# Side-chain requirements of a minibinder against a DUF7508 domain

A binding site made mostly of loops poses a mixed chemical problem. Exposed backbone groups need hydrogen-bond partners if they are to give up water, nonpolar side chains need cover, and neighboring charges must be paired or left solvated. The site considered here, on a DUF7508 domain-containing protein from Alphaproteobacteria, presents all of these demands to a 67-residue minibinder. All structures and binding outcomes described here are computational predictions, not measurements.

The target sequence, which may be one domain of the protein, is: MSGLGIREAWRPFNQEAISELSAVLGVYEIGNSTGETLRIGYAGGRSLFGLRSELVDLLNASVPDGCCFRVECNMQYMSRWKELLMDHVARHGSIPPLNPPEDATNIGQLGQRVRGEQL

The starting binder is: MKKFWRVYNYDEEEGETYILKDFKSKSSVKRFFKKEGFSVTEKDGVLIIYNPDMKIIWATAKRVEEN

Folding the sequences together gives this model.
């Protein structure tokens, strides 16, 4: 079970730390001040500068104070993103609280509420 | 008639082509991406924007005329 997650250490979720990122494709996690994961996402071909662009967008949205982030450069970002989400669900019973609800559908999590009478 | 430069990315993972950004001139495209550390070369009227960190072609840019 251990070792499936992103291996980087958490960094403070702020403009200075985000600006240090290269333009890369991959996956990210947002965590709270105690290191609990709040969101798992990715940056693909829609992003002007990859993970940096996605994280800047999140920082400008509503995010709790004291959050942290970590990233992983990965050309297979869709598969890796699904893997991280599935691992999170296996450990916690649901997708992270700040993920869009439709992400549960994307990983085939059908029974989260009532065995997933899916749309 | 509008003439401008459009930056595209073909994403093999998603199988989609995305429009990333439009610029008024070729030199604007070069300046913008070189400032970010990308390599920009030209072949047959197309700008090739190369990402050295990921070692891939990040995007291409072409001149566009609309209307």
């Amino acid at each position: 079970m251990s070792g499936l997650g992103i291996r980087e250490a958490w960094r403070p979720f702020n403009q200075e730390a985000i600006s240090e990122l290269s333009a890369v494709l991959g996956v990210y996690e947002i965590g709270n001040s105690t290191g609990e994961t709040l969101r798992i996402g990715y940056a693909g071909g829609r992003s002007l500068f990859g993970l940096r662009s996605e994280l800047v967008d999140l920082l400008n949205a509503s995010v709790p104070d004291g959050c942290c982030f970590r990233v992983e450069c990965n050309m297979q970002y869709m598969s890796r993103w699904k893997e991280l989400l599935m691992d999170h669900v296996a450990r916690h019973g649901s997708i992270p609280p700040l993920n869009p609800p439709e992400d549960a559908t994307n990983i085939g999590q059908l029974g989260q509420r009532v065995r997933g009478e899916q749309l | 008639m509008k003439k401008f430069w459009r930056v595209y990315n073909y994403d093999e993972e998603e199988g989609e082509t995305y429009i990333l950004k439009d610029f008024k001139s070729k030199s604007s495209v070069k300046r913008f991406f070189k400032k970010e550390g990308f390599s920009v070369t030209e072949k047959d009227g197309v700008l090739i924007i190369y990402n050295p960190d990921m070692k891939i072609i990040w995007a291409t840019a072409k001149r566009v005329e609309e209307n």

In the modelled starting complex, the binder's first two strands meet target Gly45, Arg46 and Leu48, while the loop between them reaches target Tyr77 and Met78. The binder's helix lies against target Leu48, Phe49 and Arg52. Its fourth and fifth strands and their connecting loop face the target's Ser22 to Leu25 segment and Met75. Each mutant is made from the incumbent, the best design up to that point, and is compared with it.

## The nonpolar center and its borders

The first mutant, F32W/I56N, scores far below the starting design. Phe32, on the binder's helix, originally rests against target Leu48 and Phe49, and Ile56, on its fifth strand, covers target Met75. The mutant cannot be placed reliably on the target. A larger ring may crowd the first patch, and an amide may be a poor neighbor for methionine, but the two effects cannot be separated.

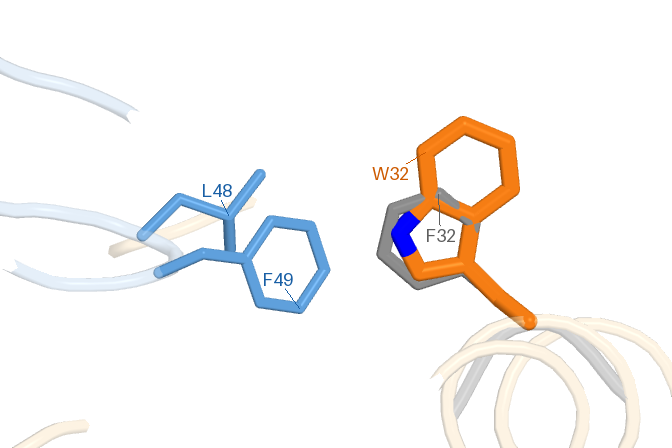
F32W is shown beside target Leu48 and Phe49, with the mutant laid onto the earlier design's pose, the old side chain gray, the new one orange and target residues blue. The close-ups each come from a single predicted structure, whose polar contacts are dashed; the discussion ignores those that don't recur across predictions.

For L20V/E36A, the predicted effect is strongly negative. In the incumbent, Leu20 on the second strand contacts target Arg46 and Leu48, while Glu36 on the helix touches target Phe49 and forms a salt bridge with target Arg52. Shortening both removes nonpolar surface and a complementary charge together, and the calculation finds no dependable binding mode.

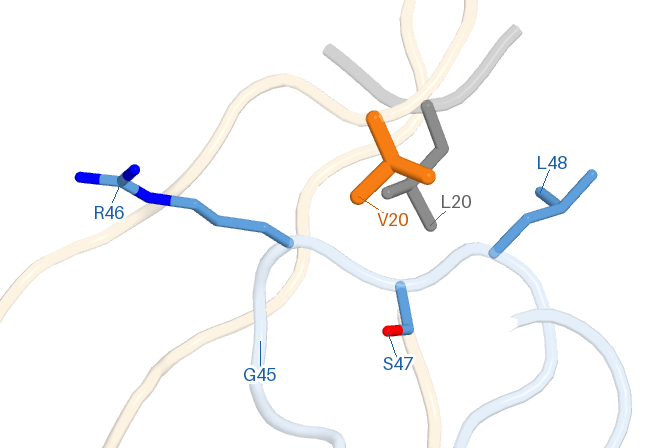
L20V is shown with target Gly45, Arg46, Ser47 and Leu48.

N9H/E13M is heavily disfavored by the calculation. Asn9, on the binder's first strand, normally hydrogen-bonds to the backbone of target Gly45, and Glu13, in the following loop, lies against target Tyr77 and Met78. The mutant's placement is too uncertain for new contacts to be assigned. Histidine may fit poorly against the target backbone, although the change at position 13 could also be responsible.

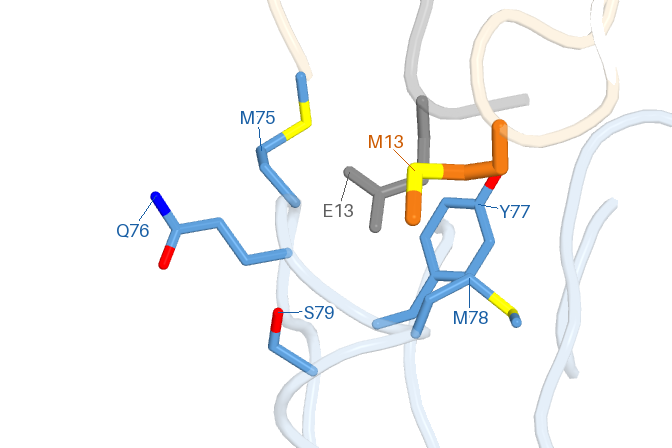
E13M appears beside the target segment from Met75 to Ser79.

The single mutation W58Q is predicted to be severely deleterious. From the binder's fifth strand, Trp58 spans target Ala23, Val24, Leu25, Phe49 and Gly50 and hydrogen-bonds to the backbone of target Leu48. With glutamine, no convincing complex emerges. An amide can donate a hydrogen bond, but it lacks the broad face of an indole, which probably serves to engage both target loops at once.

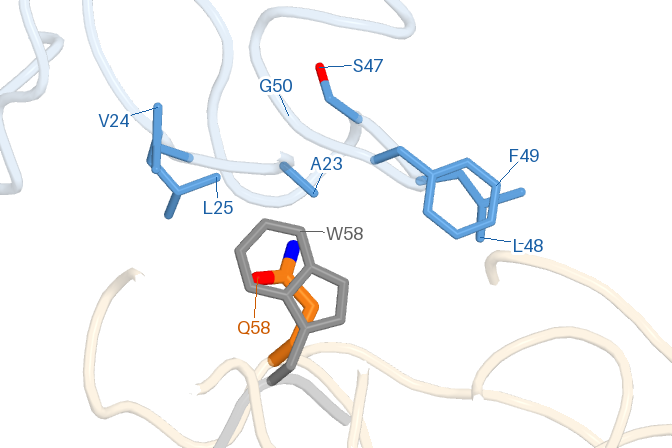
W58Q is shown among target Ala23 to Leu25 and Ser47 to Gly50.

On its own, L20V ranks lower than the incumbent. Valine keeps the contact with target Leu48 but no longer reaches target Arg46, suggesting that leucine's extra length matters. New contacts from binder Asn9 to the target Ser47 backbone and from binder Glu13 to target Gln76 do not compensate. The penalty is milder than that of L20V/E36A, which implies that E36A adds a cost of its own. The starting design remains the incumbent.

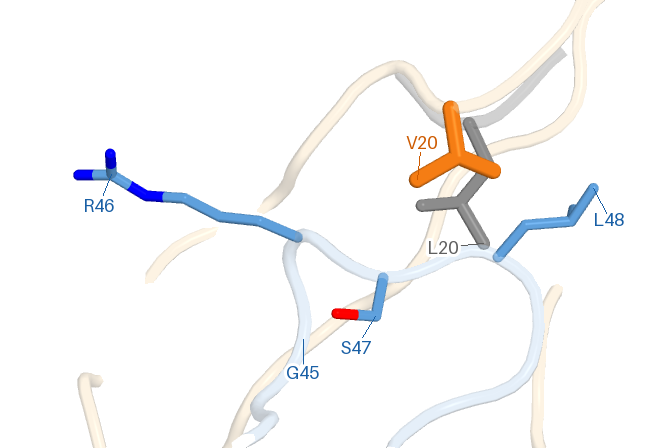
L20V is drawn against the target loop from Gly45 to Leu48.

## Polar residues around the rim

D53I scores above the starting design and becomes the incumbent. Asp53, in the loop between the binder's fourth and fifth strands, hydrogen-bonds to target Ser22, whereas isoleucine only grazes target Ser22 and Val24. These contacts do not readily explain the gain. One possibility is that a nonpolar residue costs less to desolvate than a carboxylate beside the target's valine.

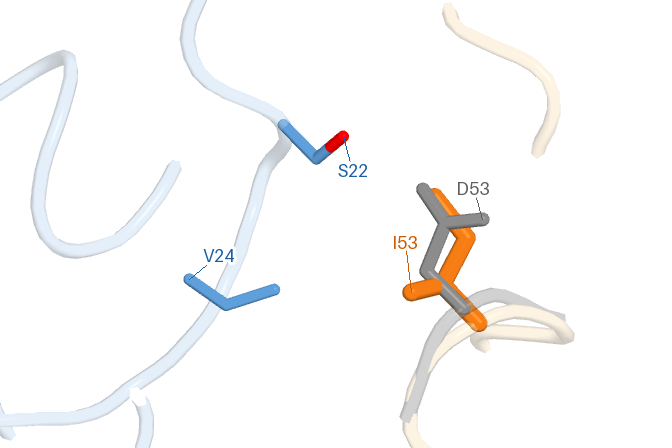
D53I is shown near target Ser22 and Val24.

With Ile53 carried forward, N51K ranks far lower. Asn51, on the binder's fourth strand, hydrogen-bonds to the backbone of target Ala23, and lysine keeps such a bond while also leaning against that residue. Elsewhere, however, binder Asn9 loses its bond to target Gly45, and binder Met54 loses contact with target Leu25. The long, charged side chain may be accommodated only by shifting the wider interface.

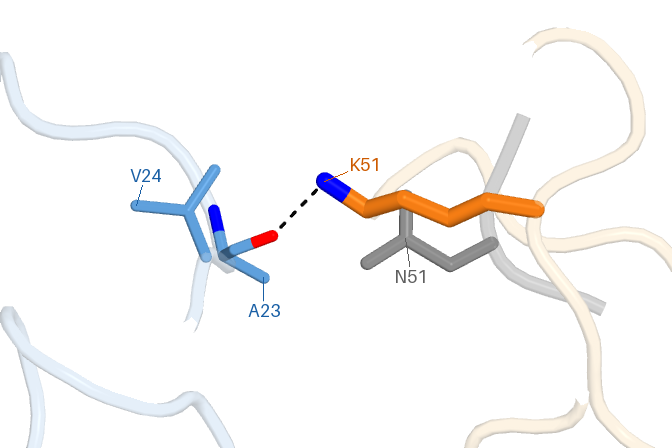
N51K appears with target Ala23 and Val24.

The predicted effect of E13Y/L20S is negative. Binder Glu13 lies along target Gln76, Tyr77 and Met78, of which tyrosine retains only Met78. Serine at binder position 20 gives up target Arg46 and scarcely reaches Leu48. The first strand also rearranges, with binder Asp11 leaving target Gly45 for Arg46. The loss of leucine is a plausible cause, given L20V, but the tyrosine's share is unresolved.

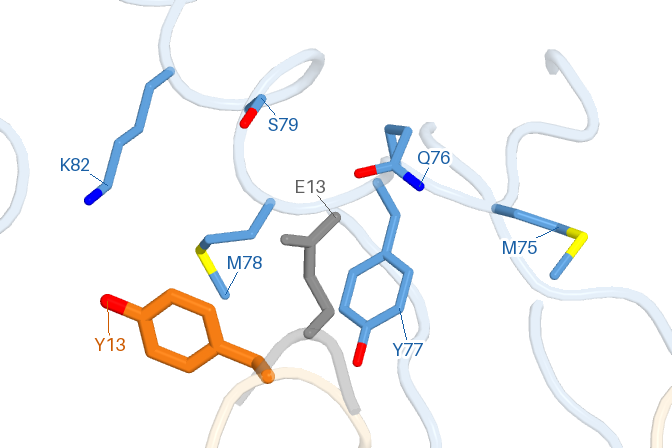
E13Y is shown with target Met75 to Ser79 and Lys82.

E36M scores far below the incumbent. Methionine on the binder's helix still contacts target Phe49 and lies against target Arg52, but it cannot form glutamate's salt bridge. Because the side chains are similar in length and no other contact changes, the negative charge appears to be the important property. This reading also fits the added penalty of alanine at this position.

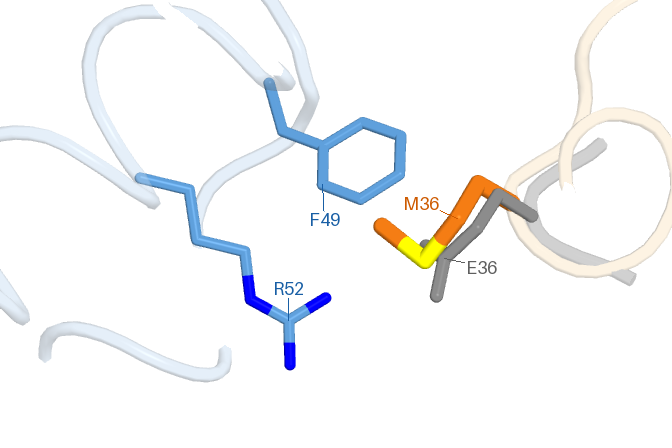
E36M is drawn beside target Phe49 and Arg52.

N51E is strongly disfavored by the calculation. The incumbent's Asn51 bonds to the backbone of target Ala23, whereas the glutamate mutant has no trustworthy bound arrangement. Since lysine and glutamate both fare badly, the sign of the charge is unlikely to be the issue. Excess length, or burial of any charge at this spot, is a more consistent explanation.

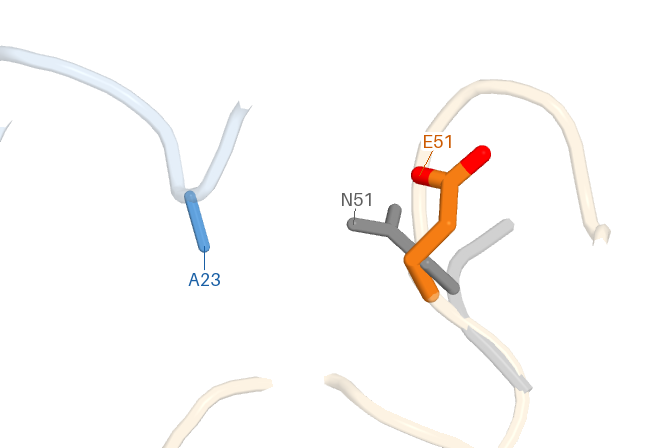
N51E is shown near target Ala23, with the mutant superimposed on the earlier design's pose.

## The contacts at target Gly45 and Ala23

Y18K is predicted to be highly deleterious. The ring of Tyr18, on the binder's second strand, covers target Gly45 and Arg46, while lysine makes no lasting target contact. Binder Asp11 also loses its hydrogen bonds to target Gly45 and Tyr77, although binder Glu13 gains one to target Tyr42. A flat ring probably suits the exposed backbone at glycine, whereas a flexible cation may be repelled by the adjacent arginine.

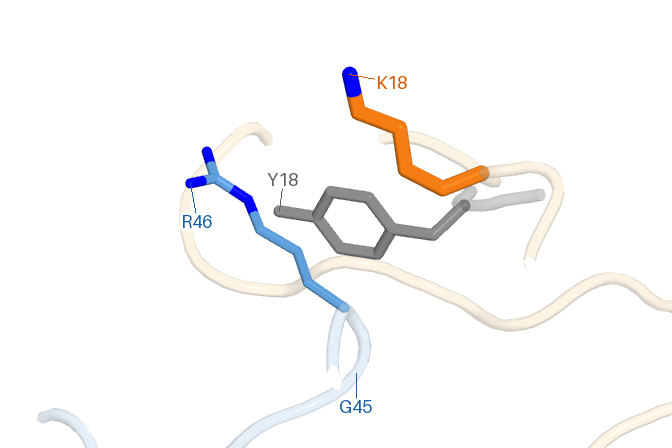
Y18K appears next to target Gly45 and Arg46.

N9S is favored by the calculation and joins D53I in the incumbent. Serine preserves the first strand's hydrogen bond to the backbone of target Gly45 while dropping asparagine's additional packing against that residue. A compact hydroxyl may supply the same bond with less crowding, so more contact is not necessarily an advantage here.

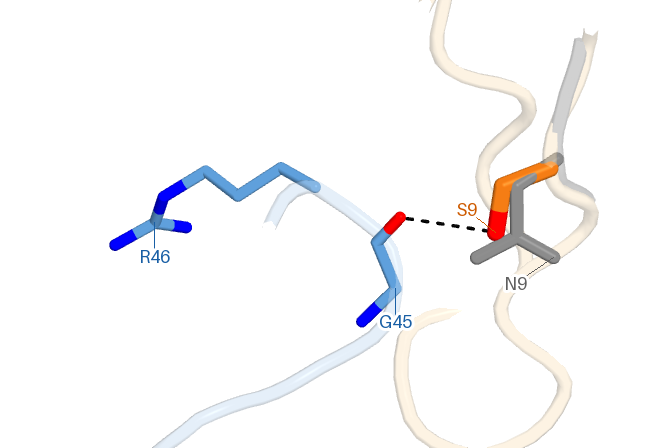
N9S is shown with target Gly45 and Arg46.

For S39T/N51S, the predicted effect is positive, and both mutations are carried forward. Position 39, on the binder's third strand, has no persistent target contact as either serine or threonine. Binder Ser51 gives up asparagine's hydrogen bond and only brushes target Ala23, so the contacts offer no clear reason for the gain. A preference for a small, neutral residue would fit the lysine and glutamate results, and threonine generally suits β-strands, but neither mutation can be credited separately.

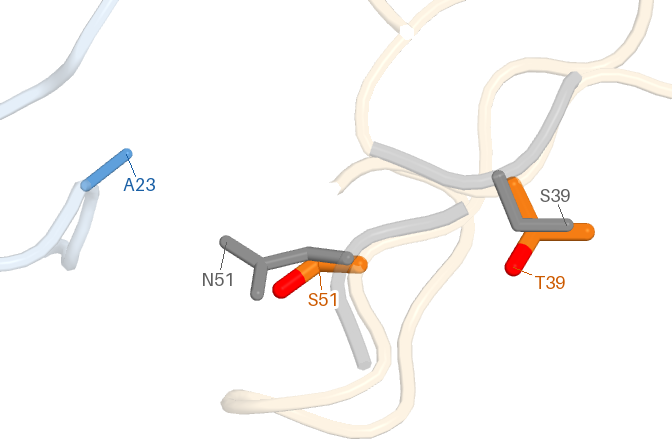
N51S and S39T are shown together with target Ala23.

## The fifth strand and its preceding loop

I56L is predicted to be neutral, and the incumbent keeps Ile56. Both isomers contact target Met75 from the binder's fifth strand. The flexible methionine presumably adapts to either branching pattern, so nonpolar bulk may matter more than exact shape. This is compatible with the result for F32W/I56N, without establishing asparagine as its cause.

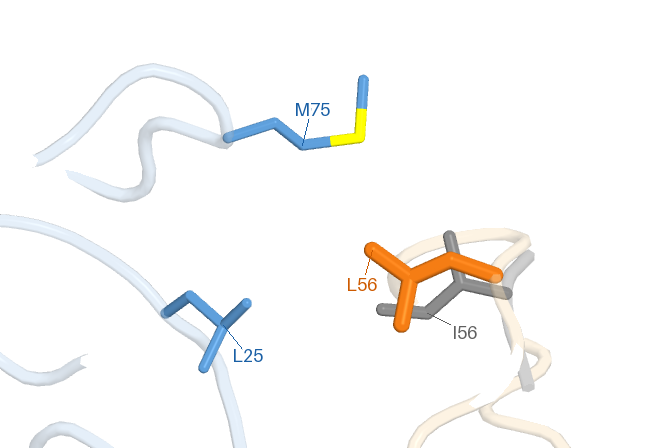
I56L is drawn with target Leu25 and Met75.

I53S ranks far lower than the incumbent. The binder's isoleucine makes only glancing contact with target Ser22 and Val24, and serine is similarly marginal against target Ala23 and Val24. Binder Glu14 also gains a contact with target Tyr77. These changes do not account for so large a loss. Still, isoleucine outranks both aspartate and serine, which suggests a preference for nonpolar bulk or an effect on the shape of the binder's loop.

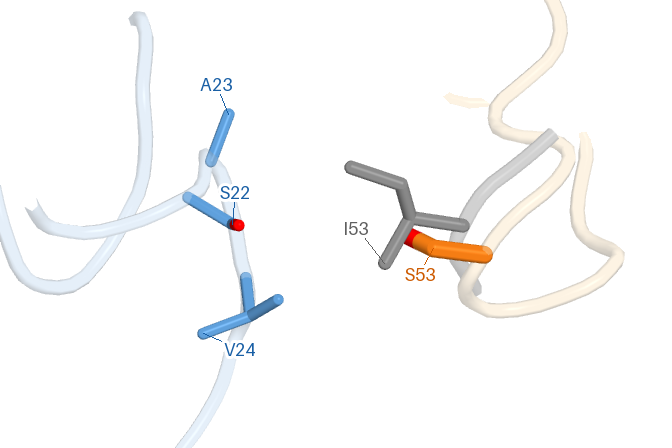
I53S appears beside target Ser22, Ala23 and Val24.

## The hairpin facing target Gly45 and Arg46

For S9I/Y18F, the calculation predicts a strongly negative effect. Binder Ile9 touches target Gly45 and Arg46 but cannot replace serine's hydrogen bond, and binder Phe18 retains Arg46 while losing Gly45. Binder Asp11 trades its bonds to target Gly45 and Tyr77 for a salt bridge with Arg46. Each mutation removes a hydroxyl, and either could be responsible. As with Y18K, the penalty accompanies disruption of the hydrogen bonds around the target's glycine, for which a new ion pair seems a poor substitute.

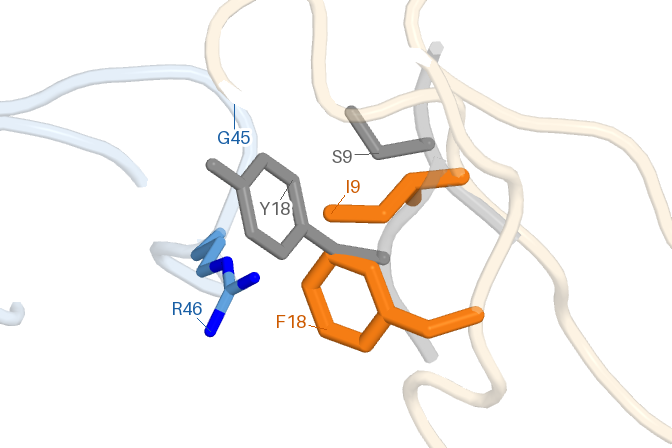
S9I and Y18F are shown against target Gly45 and Arg46.

E14Q/L20G scores far below the incumbent. Binder Glu14, a loop residue paired with target Arg46 in the starting design, by now only skims target Tyr42 and Met78, and glutamine makes equally slight contact with Arg46. Glycine at binder position 20 loses leucine's hold on target Arg46 and Leu48. In addition, binder Tyr18 separates from target Gly45 and Arg46, and binder Glu13 from target Tyr77. Glycine plausibly both leaves a gap and loosens the strand, although a contribution from E14Q cannot be excluded.

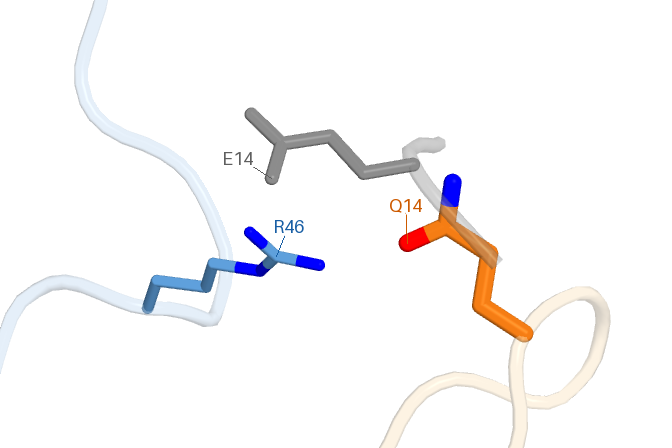
E14Q is shown near target Arg46, with the old binder laid onto the new pose.

The reversion S9N is disfavored, so serine stays. Asparagine again hydrogen-bonds to the backbone of target Gly45 and restores the extra packing there. The result mirrors N9S, now in a binder carrying Thr39 and Ser51, and supports the inference that the smaller polar side chain fits this position better.

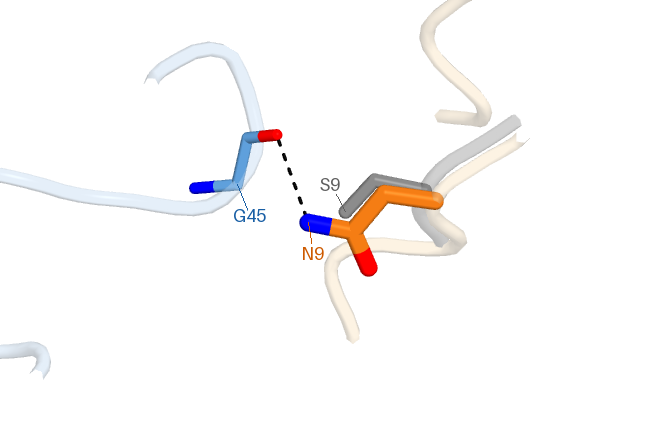
S9N is drawn beside target Gly45.

## The interface as a whole

The best design overall is N9S/S39T/N51S/D53I, which ranks far higher than the starting binder and has a confidently predicted interface.

Its sequence is: MKKFWRVYSYDEEEGETYILKDFKSKSSVKRFFKKEGFTVTEKDGVLIIYSPIMKIIWATAKRVEEN

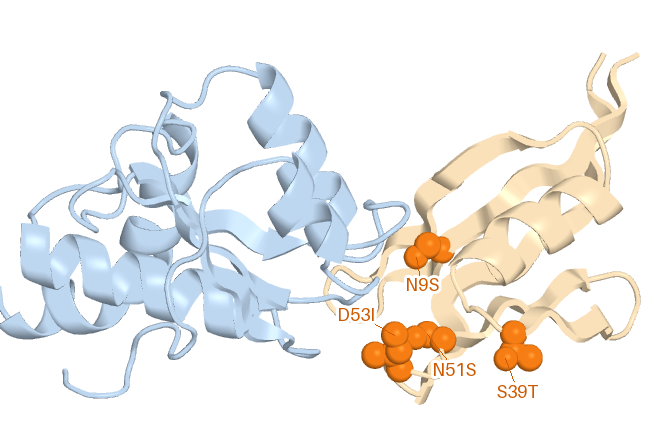
The whole final complex is shown with the target pale blue, the binder pale orange and the side chains that differ from the start as orange spheres.

The predictions favor a binder that covers the target's nonpolar loop residues with large hydrophobic side chains. Binder Trp58 bridges the target loops bearing Val24 and Phe49, and binder Leu20 has the reach to span target Arg46 and Leu48. The binder's Phe32, Phe33 and Phe38 gather around target Phe49, and its Met54 meets target Val24, Leu25, Cys73 and Met75, although none of these binder residues is tested alone. At binder position 56, isoleucine and leucine serve about equally.

Around this center, the calculation favors specific polar partners. The binder's Glu36 supplies a negative charge for target Arg52. Its Ser9 and Asp11 hydrogen-bond to the backbone of target Gly45, with Asp11 also engaging target Tyr77 and the ring of binder Tyr18 lying alongside. Binder Glu13 extends the modelled interface along target Gln76 to Met78. Near target Ala23, the preferred binder has a small, neutral residue at position 51 and isoleucine at position 53.

The predictions argue against shrinking binder Trp58 or Leu20, neutralizing Glu36, replacing Tyr18 with a cation, and placing long, charged side chains at position 51 or small polar ones at position 53. They favor keeping the nonpolar center and the hydrogen bonds to target Gly45 intact while adjusting side-chain size and polarity at the rim.